# Side-chain swaps in an antibody Fv against the ERDJ2B J domain

The target is the J domain of the DnaJ protein ERDJ2B from Arabidopsis thaliana.

Target sequence: EPFGILGLEPGASDSEIKKAYRRLSIQYHPDKNPDPEANKYFVESIAKAYQALTDPLSRENFEKYG

Starting Fv, with the heavy and light chains each numbered sequentially: VH: EVQLQQSGAELVKPGASVKLSCTASGFTIKDATIHWVKQRPEKGLEWIGRINPKDGNTKYDPKFQDKATITADTSSNTAYLQLSSLTSEDTAVYYCAGIRIEFKLYWGQGTTLTVSS VL: DIQMTQSPASLSASVGETVTITCRASGNVYALLAWYQQKQGKSPQLLVYNADELKDGVPSRFSGSGSGTQYSLKINSLQPEDFGSYYCQHSFILPFTFGGGTKLEIK

In silico complex, binder last:
């Protein structure tokens, strides 16, 4: 579900993926957001979704197996 | 124009405390987080900690937790770094830096602290 | 905490050469990595943020790259004004630690 976590449709471009990640990082990052649940969501969901879509091996595995 | 103006150089004796200031112009510190960085010539840049002036929340590198206290006064648009029980190891340039939007940092000009007998 | 290991610690190169400085993180920083240049006696200045985004006004001979735990700053066609120190810093989780720095000297 990495596209959904970033608020994107499947097939979004690399540029769109990067832009979404930057926006969500600012919103949920522990530097400005005091909520421990937001910090957890950033680390466990947002950052991992970004890696899944931008690391070539991770992206290939997602496209093959979901 | 966005600026962070730091207080002037300090010469202090070991064992004393000092309070360094960092005043913003061109933006309100409530819209930013203010970070403090130590630089000794041979040690490079060391992150000390940061404050979110909106709620007063602070975070420190453990190495500085018993040395440094970071505060902010939103009415004067100023953040502070207090260093206690000064030793020669505290001799350094201290920078403040502000993060507003998109992780773009605005650096102050630095304050030189000299701890000498 | 995530620690940054920067290499080389010092580097000597001639005008016109291409140099690469690297940073290795002890854990994934998910491309939240910045590069700074510091001229002697001056504050650090941002060159690159988010691993590969050049700050406005920075010459295009600078570029950043990397992902995961490994990141690089490349300077193509080195110029005399590029002399100084370079630092990486991650901004994934607090504390935002710096690499140890690279002093770039022009031959």
């Amino acid at each position: 579900e990495p596209f959904g976590i970033l608020g994107l449709e499947p097939g979004a471009s690399d540029s769109e993926i990067k832009k979404a990640y930057r926006r969500l990082s600012i919103q949920y990052h522990p530097d400005k957001n005091p909520d421990p649940e937001a910090n957890k969501y950033f680390v466990e969901s947002i950052a991992k979704a970004y890696q899944a879509l931008t690391d070539p091996l991770s992206r290939e595995n997602f496209e093959k197996y979901g | 124009e966005v600026q962070l103006q730091q207080s002037g150089a300090e010469l202090v004796k070991p064992g004393a405390s000092v309070k360094l200031s960092c005043t913003a112009s061109g933006f309100t510190i409530k819209d930013a987080t203010i970070h403090w960085v130590k630089q000794r010539p041979e040690k490079g840049l060391e992150w000390i900690g940061r404050i979110n002036p909106k709620d007063g929340n602070t975070k420190y590198d453990p190495k500085f937790q018993d040395k440094a206290t970071i505060t902010a006064d939103t009415s004067s648009n100023t953040a502070y770094l207090q260093l206690s029980s000064l030793t020669s190891e505290d001799t350094a340039v201290y920078y403040c830096a502000g993060i507003r939007i998109e992780f773009k940092l605005y650096w102050g000009q630095g304050t030189t602290l000299t701890v000498s007998s | 905490d995530i620690q940054m290991t920067q290499s080389p610690a010092s580097l000597s190169a001639s005008v016109g050469e291409t140099v690469t400085i690297t940073c290795r993180a002890s854990g994934n920083v998910y491309a939240l990595l910045a590069w700074y240049q510091q001229k002697q006696g001056k504050s650090p200045q941002l060159l690159v943020y988010n691993a590969d985004e050049l700050k406005d006004g920075v010459p295009s001979r600078f570029s950043g790259s990397g992902s995961g735990t490994q990141y690089s700053l490349k300077i193509n066609s080195l110029q005399p004004e590029d002399f100084g120190s370079y630092y990486c810093q991650h901004s994934f989780i607090l504390p935002f630690t710096f690499g140890g720095g690279t002093k770039l000297e022009i031959k």

Every structure here is predicted, and every outcome comes from comparing predicted interfaces rather than from measurement.

## Heavy N52L/N57Y and light L32I

What happens if heavy N52L/N57Y and light L32I go into the starting design, our first baseline? Predicted binding is much weaker, and the swaps are dropped.

In the baseline, heavy Asn52 in CDR-H2 hydrogen-bonds to the backbone of target Lys32, which a leucine side chain cannot do. Heavy Asn57 has no consistent contact, and light Leu32 in CDR-L1 rests against target Tyr21. The mutant cannot be placed reliably on the target, so we cannot tell which swap is responsible.

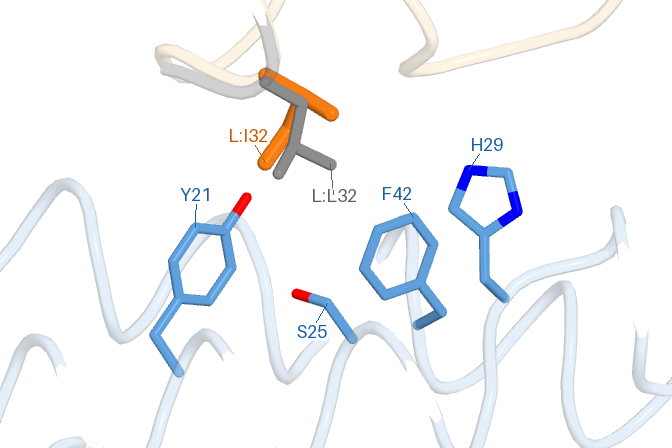
Light L32I, overlaid on the baseline's pose, with the old side chain in gray, the new one in orange, and target Tyr21, Ser25, His29 and Phe42 in blue. The close-ups each come from a single predicted structure, whose polar contacts are dashed; only those that persist from model to model count as bonds in the text.

## Heavy F103M and light E53D

How does the design respond to heavy F103M with light E53D? Computed binding goes down, so the baseline stands.

Heavy Phe103 in CDR-H3 lies across target Ser25, Ile26 and His29, while light Glu53 in CDR-L2 forms a salt bridge with target Arg22. Methionine gives up the flat ring, and aspartate keeps the charge but shortens its reach. Either could matter, and the mutant's pose is too uncertain to decide.

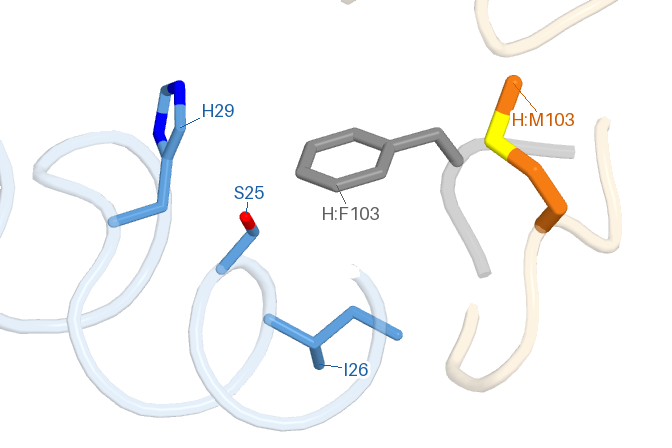
Heavy F103M, overlaid on the baseline's pose, beside target Ser25, Ile26 and His29.

## Heavy R100Y

What does heavy R100Y do in CDR-H3? The calculation disfavors it, and the arginine stays.

Heavy Arg100 hydrogen-bonds to target Lys32 through its own backbone, which tyrosine could in principle also do. The contact therefore doesn't explain the loss, and the mutant has no dependable pose. The side chain may influence the shape of the loop.

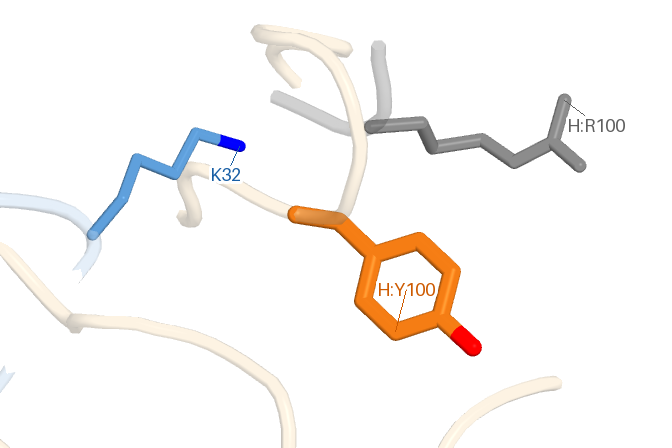
Heavy R100Y beside target Lys32.

## Light A31L/S91A/F96L

Where does light A31L/S91A/F96L take us? The modelled interaction gets weaker, and none of the swaps is kept.

Light Ala31 in CDR-L1 touches target Tyr50. In CDR-L3, the backbone of light Ser91 hydrogen-bonds to target His29, and light Phe96 leans on target His29 and Asp31. Leucine might crowd the first site or cover the last less fully than a ring, but with the mutant's placement unresolved, these remain guesses.

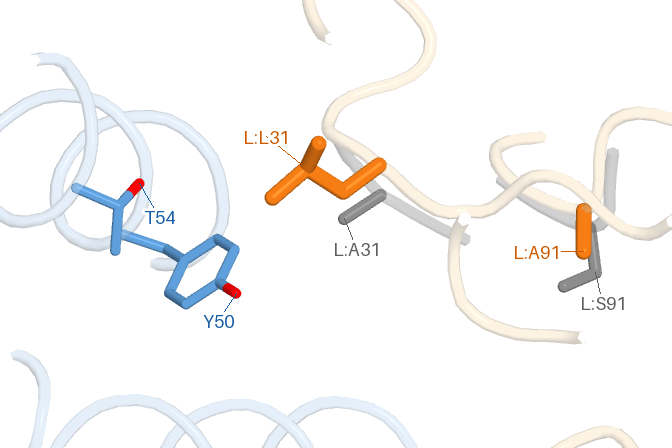
Light A31L/S91A with target Tyr50 and Thr54.

## Heavy H35L and light F92L

What follows from a pair of leucines, heavy H35L and light F92L? Predicted binding is weaker, leaving the baseline as it is.

Heavy His35 in CDR-H1 hydrogen-bonds to target Asp31. Light Phe92 in CDR-L3 covers a hydrophobic patch on the target made of Phe42, Val43 and Ala47, and its backbone bonds to target His29. No trustworthy pose emerges for the mutant. Removing a partner of the carboxylate and shrinking the cover over the patch are both plausible costs.

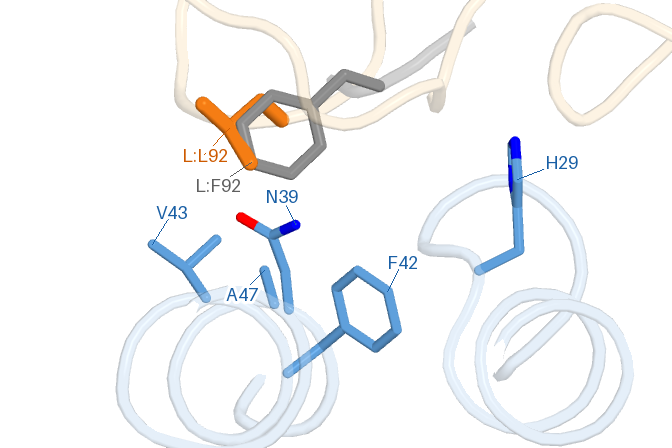
Light F92L among target His29, Asn39, Phe42, Val43 and Ala47.

## Heavy N52D and light Y30K

How do the charged swaps heavy N52D and light Y30K fare? Computed binding goes down sharply, and both are discarded.

Aspartate lacks the amide hydrogens that heavy Asn52 can offer the backbone of target Lys32, and it brings negative charge toward an acidic part of the target. Light Tyr30 in CDR-L1 lies against target Ala47 and Gln51, with its backbone bonded to target Tyr21. Lysine may suit that surface poorly, although the mutant's uncertain pose leaves the cause open.

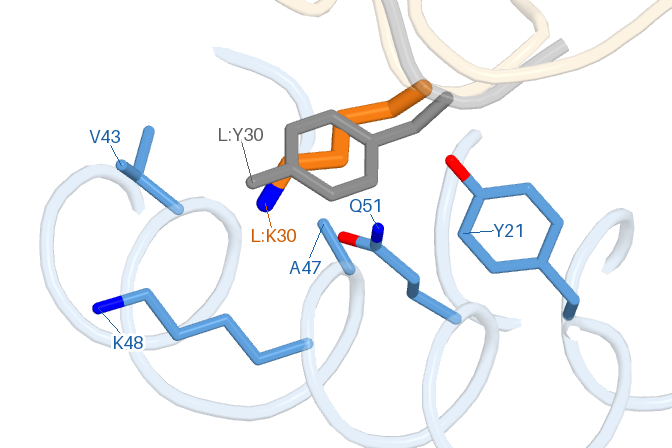
Light Y30K, overlaid on the baseline's pose, with target Tyr21, Val43, Ala47, Lys48 and Gln51.

## Heavy I99R/F103M and light F96D

What comes of heavy I99R/F103M together with light F96D? The modelled interaction gets stronger, and this mutant becomes the baseline.

Heavy Ile99 in CDR-H3 only grazed target Asp31 and Lys32, whereas arginine forms a salt bridge with that aspartate. Heavy Met103 keeps just target His29 from the phenylalanine's contacts, and light Asp96 makes no lasting contact. Elsewhere, light Tyr30 now reaches target Lys48. The salt bridge is a plausible source of the gain, since the other swaps shed contacts, but this mutant cannot separate their effects.

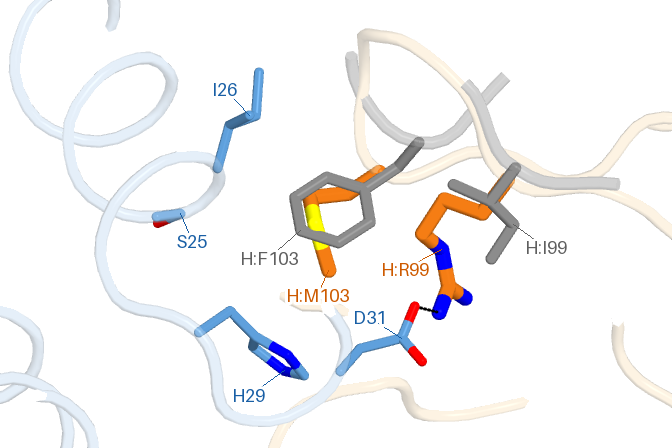
Heavy I99R/F103M with target Ser25, Ile26, His29 and Asp31.

## Heavy I101Y and light Y30L

What if one tyrosine is added and another removed, through heavy I101Y and light Y30L? The calculation strongly disfavors the pair, so the baseline holds.

Heavy Ile101 in CDR-H3 merely brushes target Ile26, while light Tyr30 spans target Ala47, Lys48 and Gln51. The mutant settles into no reliable pose. Leucine may be too small to cover that helical surface, or the new ring may disturb CDR-H3.

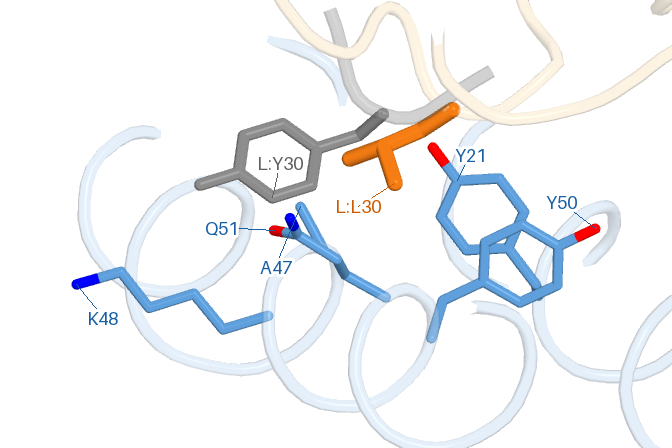
Light Y30L with target Tyr21, Ala47, Lys48, Tyr50 and Gln51.

## Light L32I

What does light L32I do by itself? Predicted binding is essentially unchanged, and the swap is not adopted.

In this baseline, light Leu32 touches target Tyr21 and Phe42, and isoleucine retains only the latter. Heavy Asn52 also loses its hydrogen bond to the backbone of target Lys32. These contacts appear dispensable here, and either hydrophobic isomer seems to suit the aromatic surroundings.

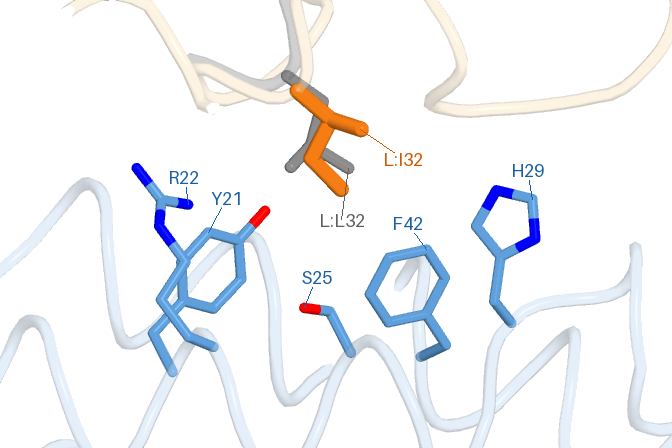
Light L32I with target Tyr21, Arg22, Ser25, His29 and Phe42.

## Heavy R99T

How does the baseline take heavy R99T? Computed binding falls steeply, and arginine is retained.

Threonine is short and neutral, so it cannot reproduce the salt bridge to target Asp31, and the mutant has no well-defined pose. This lone swap shows how much the present baseline depends on heavy Arg99. The starting design managed with isoleucine, so the arginine may also be offsetting the negative charge introduced with light Asp96.

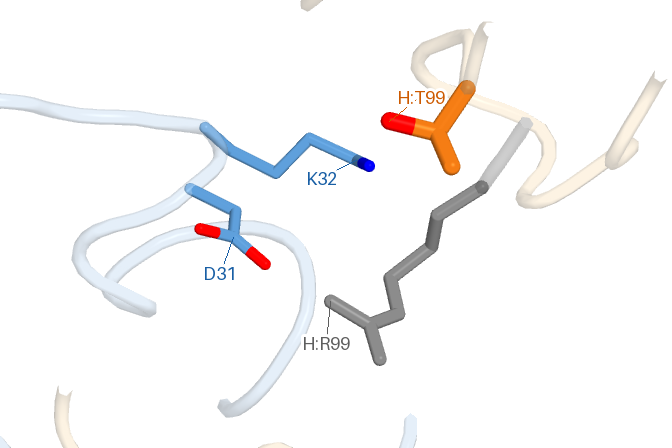
Heavy R99T beside target Asp31 and Lys32.

## Light N50R

What is the effect of light N50R in CDR-L2? The modelled interaction gets much weaker, so asparagine stays.

Light Asn50 sits against target Arg22. Arginine would put a long, positive side chain next to another, where the binder otherwise offers acidic partners. Repulsion or crowding is a reasonable inference, though the mutant's pose is too doubtful to confirm either.

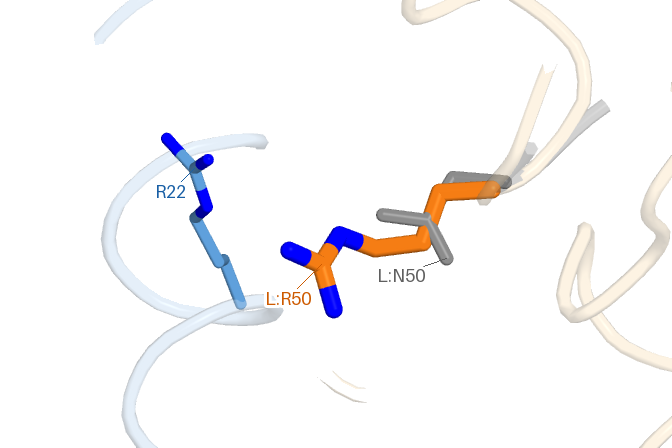
Light N50R beside target Arg22.

## Heavy T33A and light L32I

What happens when heavy T33A accompanies light L32I? Predicted binding is stronger, and both swaps enter the baseline.

Heavy Thr33 in CDR-H1 hydrogen-bonded to target Asp31 and touched target Lys32, while alanine simply rests against the aspartate. Light Ile32 keeps the leucine's contacts with target Tyr21 and Phe42. Around target Asp31, heavy Arg99 gains a packing contact and light Asp96 now lies close, despite the matching charge. Heavy Arg50 loses its packing and backbone bond there, and heavy Asn52 loses its bond to target Lys32.

Since light L32I alone was neutral on the same baseline, the gain points to heavy T33A, alone or in combination. The smaller side chain may let the target's loop settle against heavy Arg99.

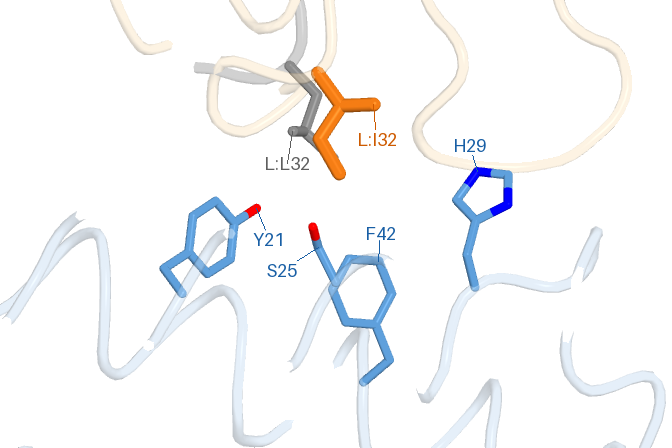
Light L32I with target Tyr21, Ser25, His29 and Phe42.

## Heavy I101E and light D96Y

How does heavy I101E combine with light D96Y? The calculation favors this mutant, which takes over as the baseline.

Light Asp96 held a negative charge near target Asp31. Tyrosine removes that likely repulsion, lays a ring against target His29 and Asp31, and hydrogen-bonds to the aspartate. Heavy Glu101 skims target Ile26 and Lys32, where isoleucine had no persistent contact, and heavy Arg99 now touches target His29. The tyrosine offers the clearer chemical explanation, but the glutamate's share is unknown.

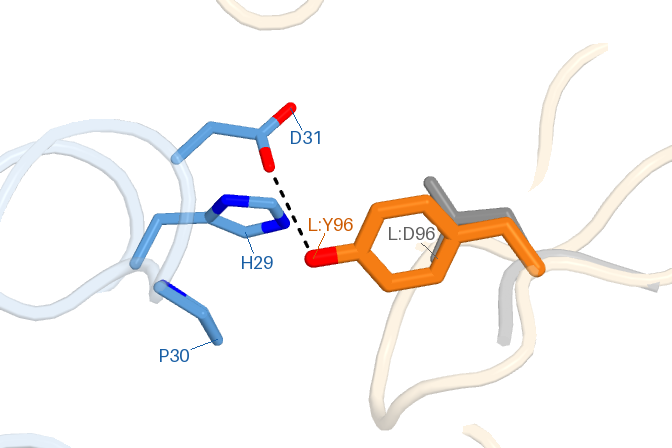
Light D96Y with target His29, Pro30 and Asp31.

## Heavy N52L

What does heavy N52L do on its own in this setting? Computed binding goes up, and leucine is carried forward.

Heavy Asn52 had come to hydrogen-bond with the backbone of target Pro30. Leucine trades that bond for packing against target Asp31 and Pro34, and the proline's nonpolar ring is a natural partner. Light Ser91 gains a hydrogen bond to target His29, and light Leu94 meets target Pro30, suggesting a snugger fit around the loop. The same swap was in the first mutant, whose loss may have come from its companions or from the different background.

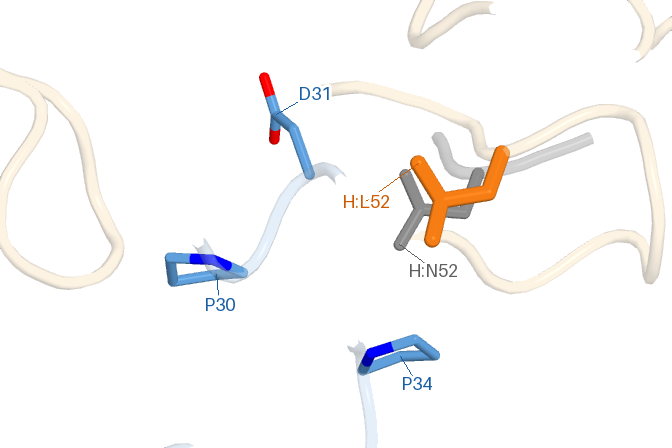
Heavy N52L with target Pro30, Asp31 and Pro34.

## Heavy A33I and light Y30V

What results from heavy A33I with light Y30V? Predicted binding is far weaker, and the baseline is kept.

Heavy Ile33 still touches target Asp31. Light Val30 preserves the tyrosine's backbone bond to target Tyr21 and its contacts with target Ala47 and Gln51. It also packs against that target tyrosine, and light Asn28 gains packing with target Gln51.

The losses lie elsewhere: heavy His35 gives up its hydrogen bond to target Asp31, heavy Arg99 parts from target His29, and heavy Met103 parts from target Ser25. Isoleucine may be wedging the heavy chain away from the loop, though removing the light-chain ring could also contribute.

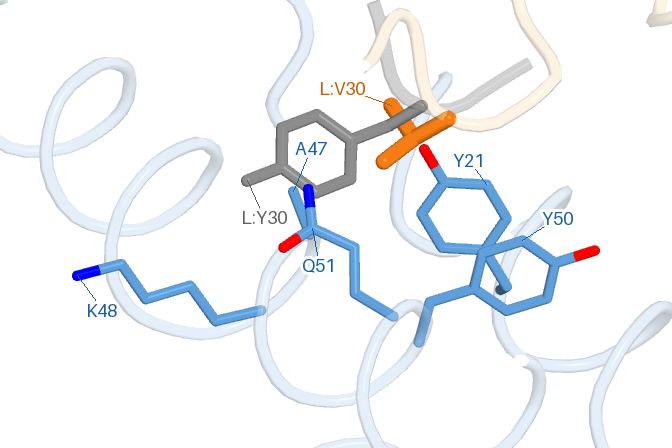
Light Y30V with target Tyr21, Ala47, Lys48, Tyr50 and Gln51.

## The resulting design

The best design overall carries heavy T33A/N52L/I99R/I101E/F103M and light L32I/F96Y. Its predicted binding is far stronger than the starting design's, and its interface is modelled with confidence.

Final Fv: VH: EVQLQQSGAELVKPGASVKLSCTASGFTIKDAAIHWVKQRPEKGLEWIGRILPKDGNTKYDPKFQDKATITADTSSNTAYLQLSSLTSEDTAVYYCAGRREEMKLYWGQGTTLTVSS VL: DIQMTQSPASLSASVGETVTITCRASGNVYAILAWYQQKQGKSPQLLVYNADELKDGVPSRFSGSGSGTQYSLKINSLQPEDFGSYYCQHSFILPYTFGGGTKLEIK

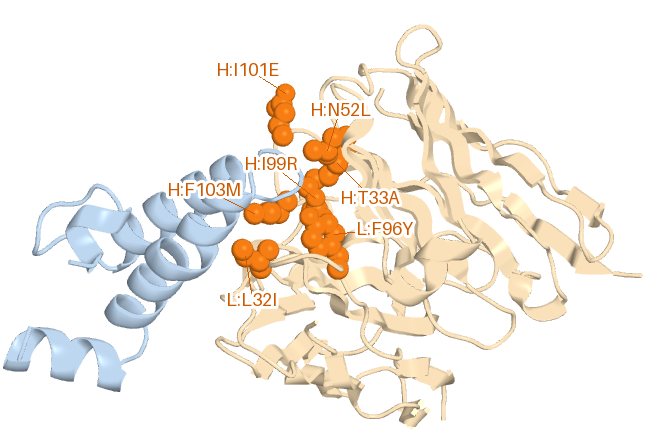
The whole final complex, with the target in pale blue, the binder in pale orange and side chains that differ from the start as orange spheres.

## What this target wants from a binder

The predictions favor a pocket for the target's loop from His29 to Pro34, centered on Asp31. Heavy Arg99 and Arg50 supply positive charge, heavy His35 and light Tyr96 supply hydrogen bonds, and light Ser91 bonds to target His29. A small residue at heavy 33 and a hydrophobic leucine at heavy 52 complete the fit. The most direct evidence is for heavy Arg99 and Leu52, each tested by a lone swap.

On the target's helices, the predictions favor nonpolar cover with acidic partners nearby. Light Phe92 and Ile32 meet the patch around target Phe42, heavy Met103 lies along target Ser25 and Ile26, and light Asp52 and Glu53 address the basic pair of target Lys18 and Arg22. Light Tyr30 looks worth keeping, since every mutant replacing it fares much worse in the calculation, though each also carries another swap.

The predictions argue against arginine at light 50, threonine at heavy 99 and tyrosine at heavy 100. More tentatively, they discourage bulk at heavy 33 and negative charge beside target Asp31.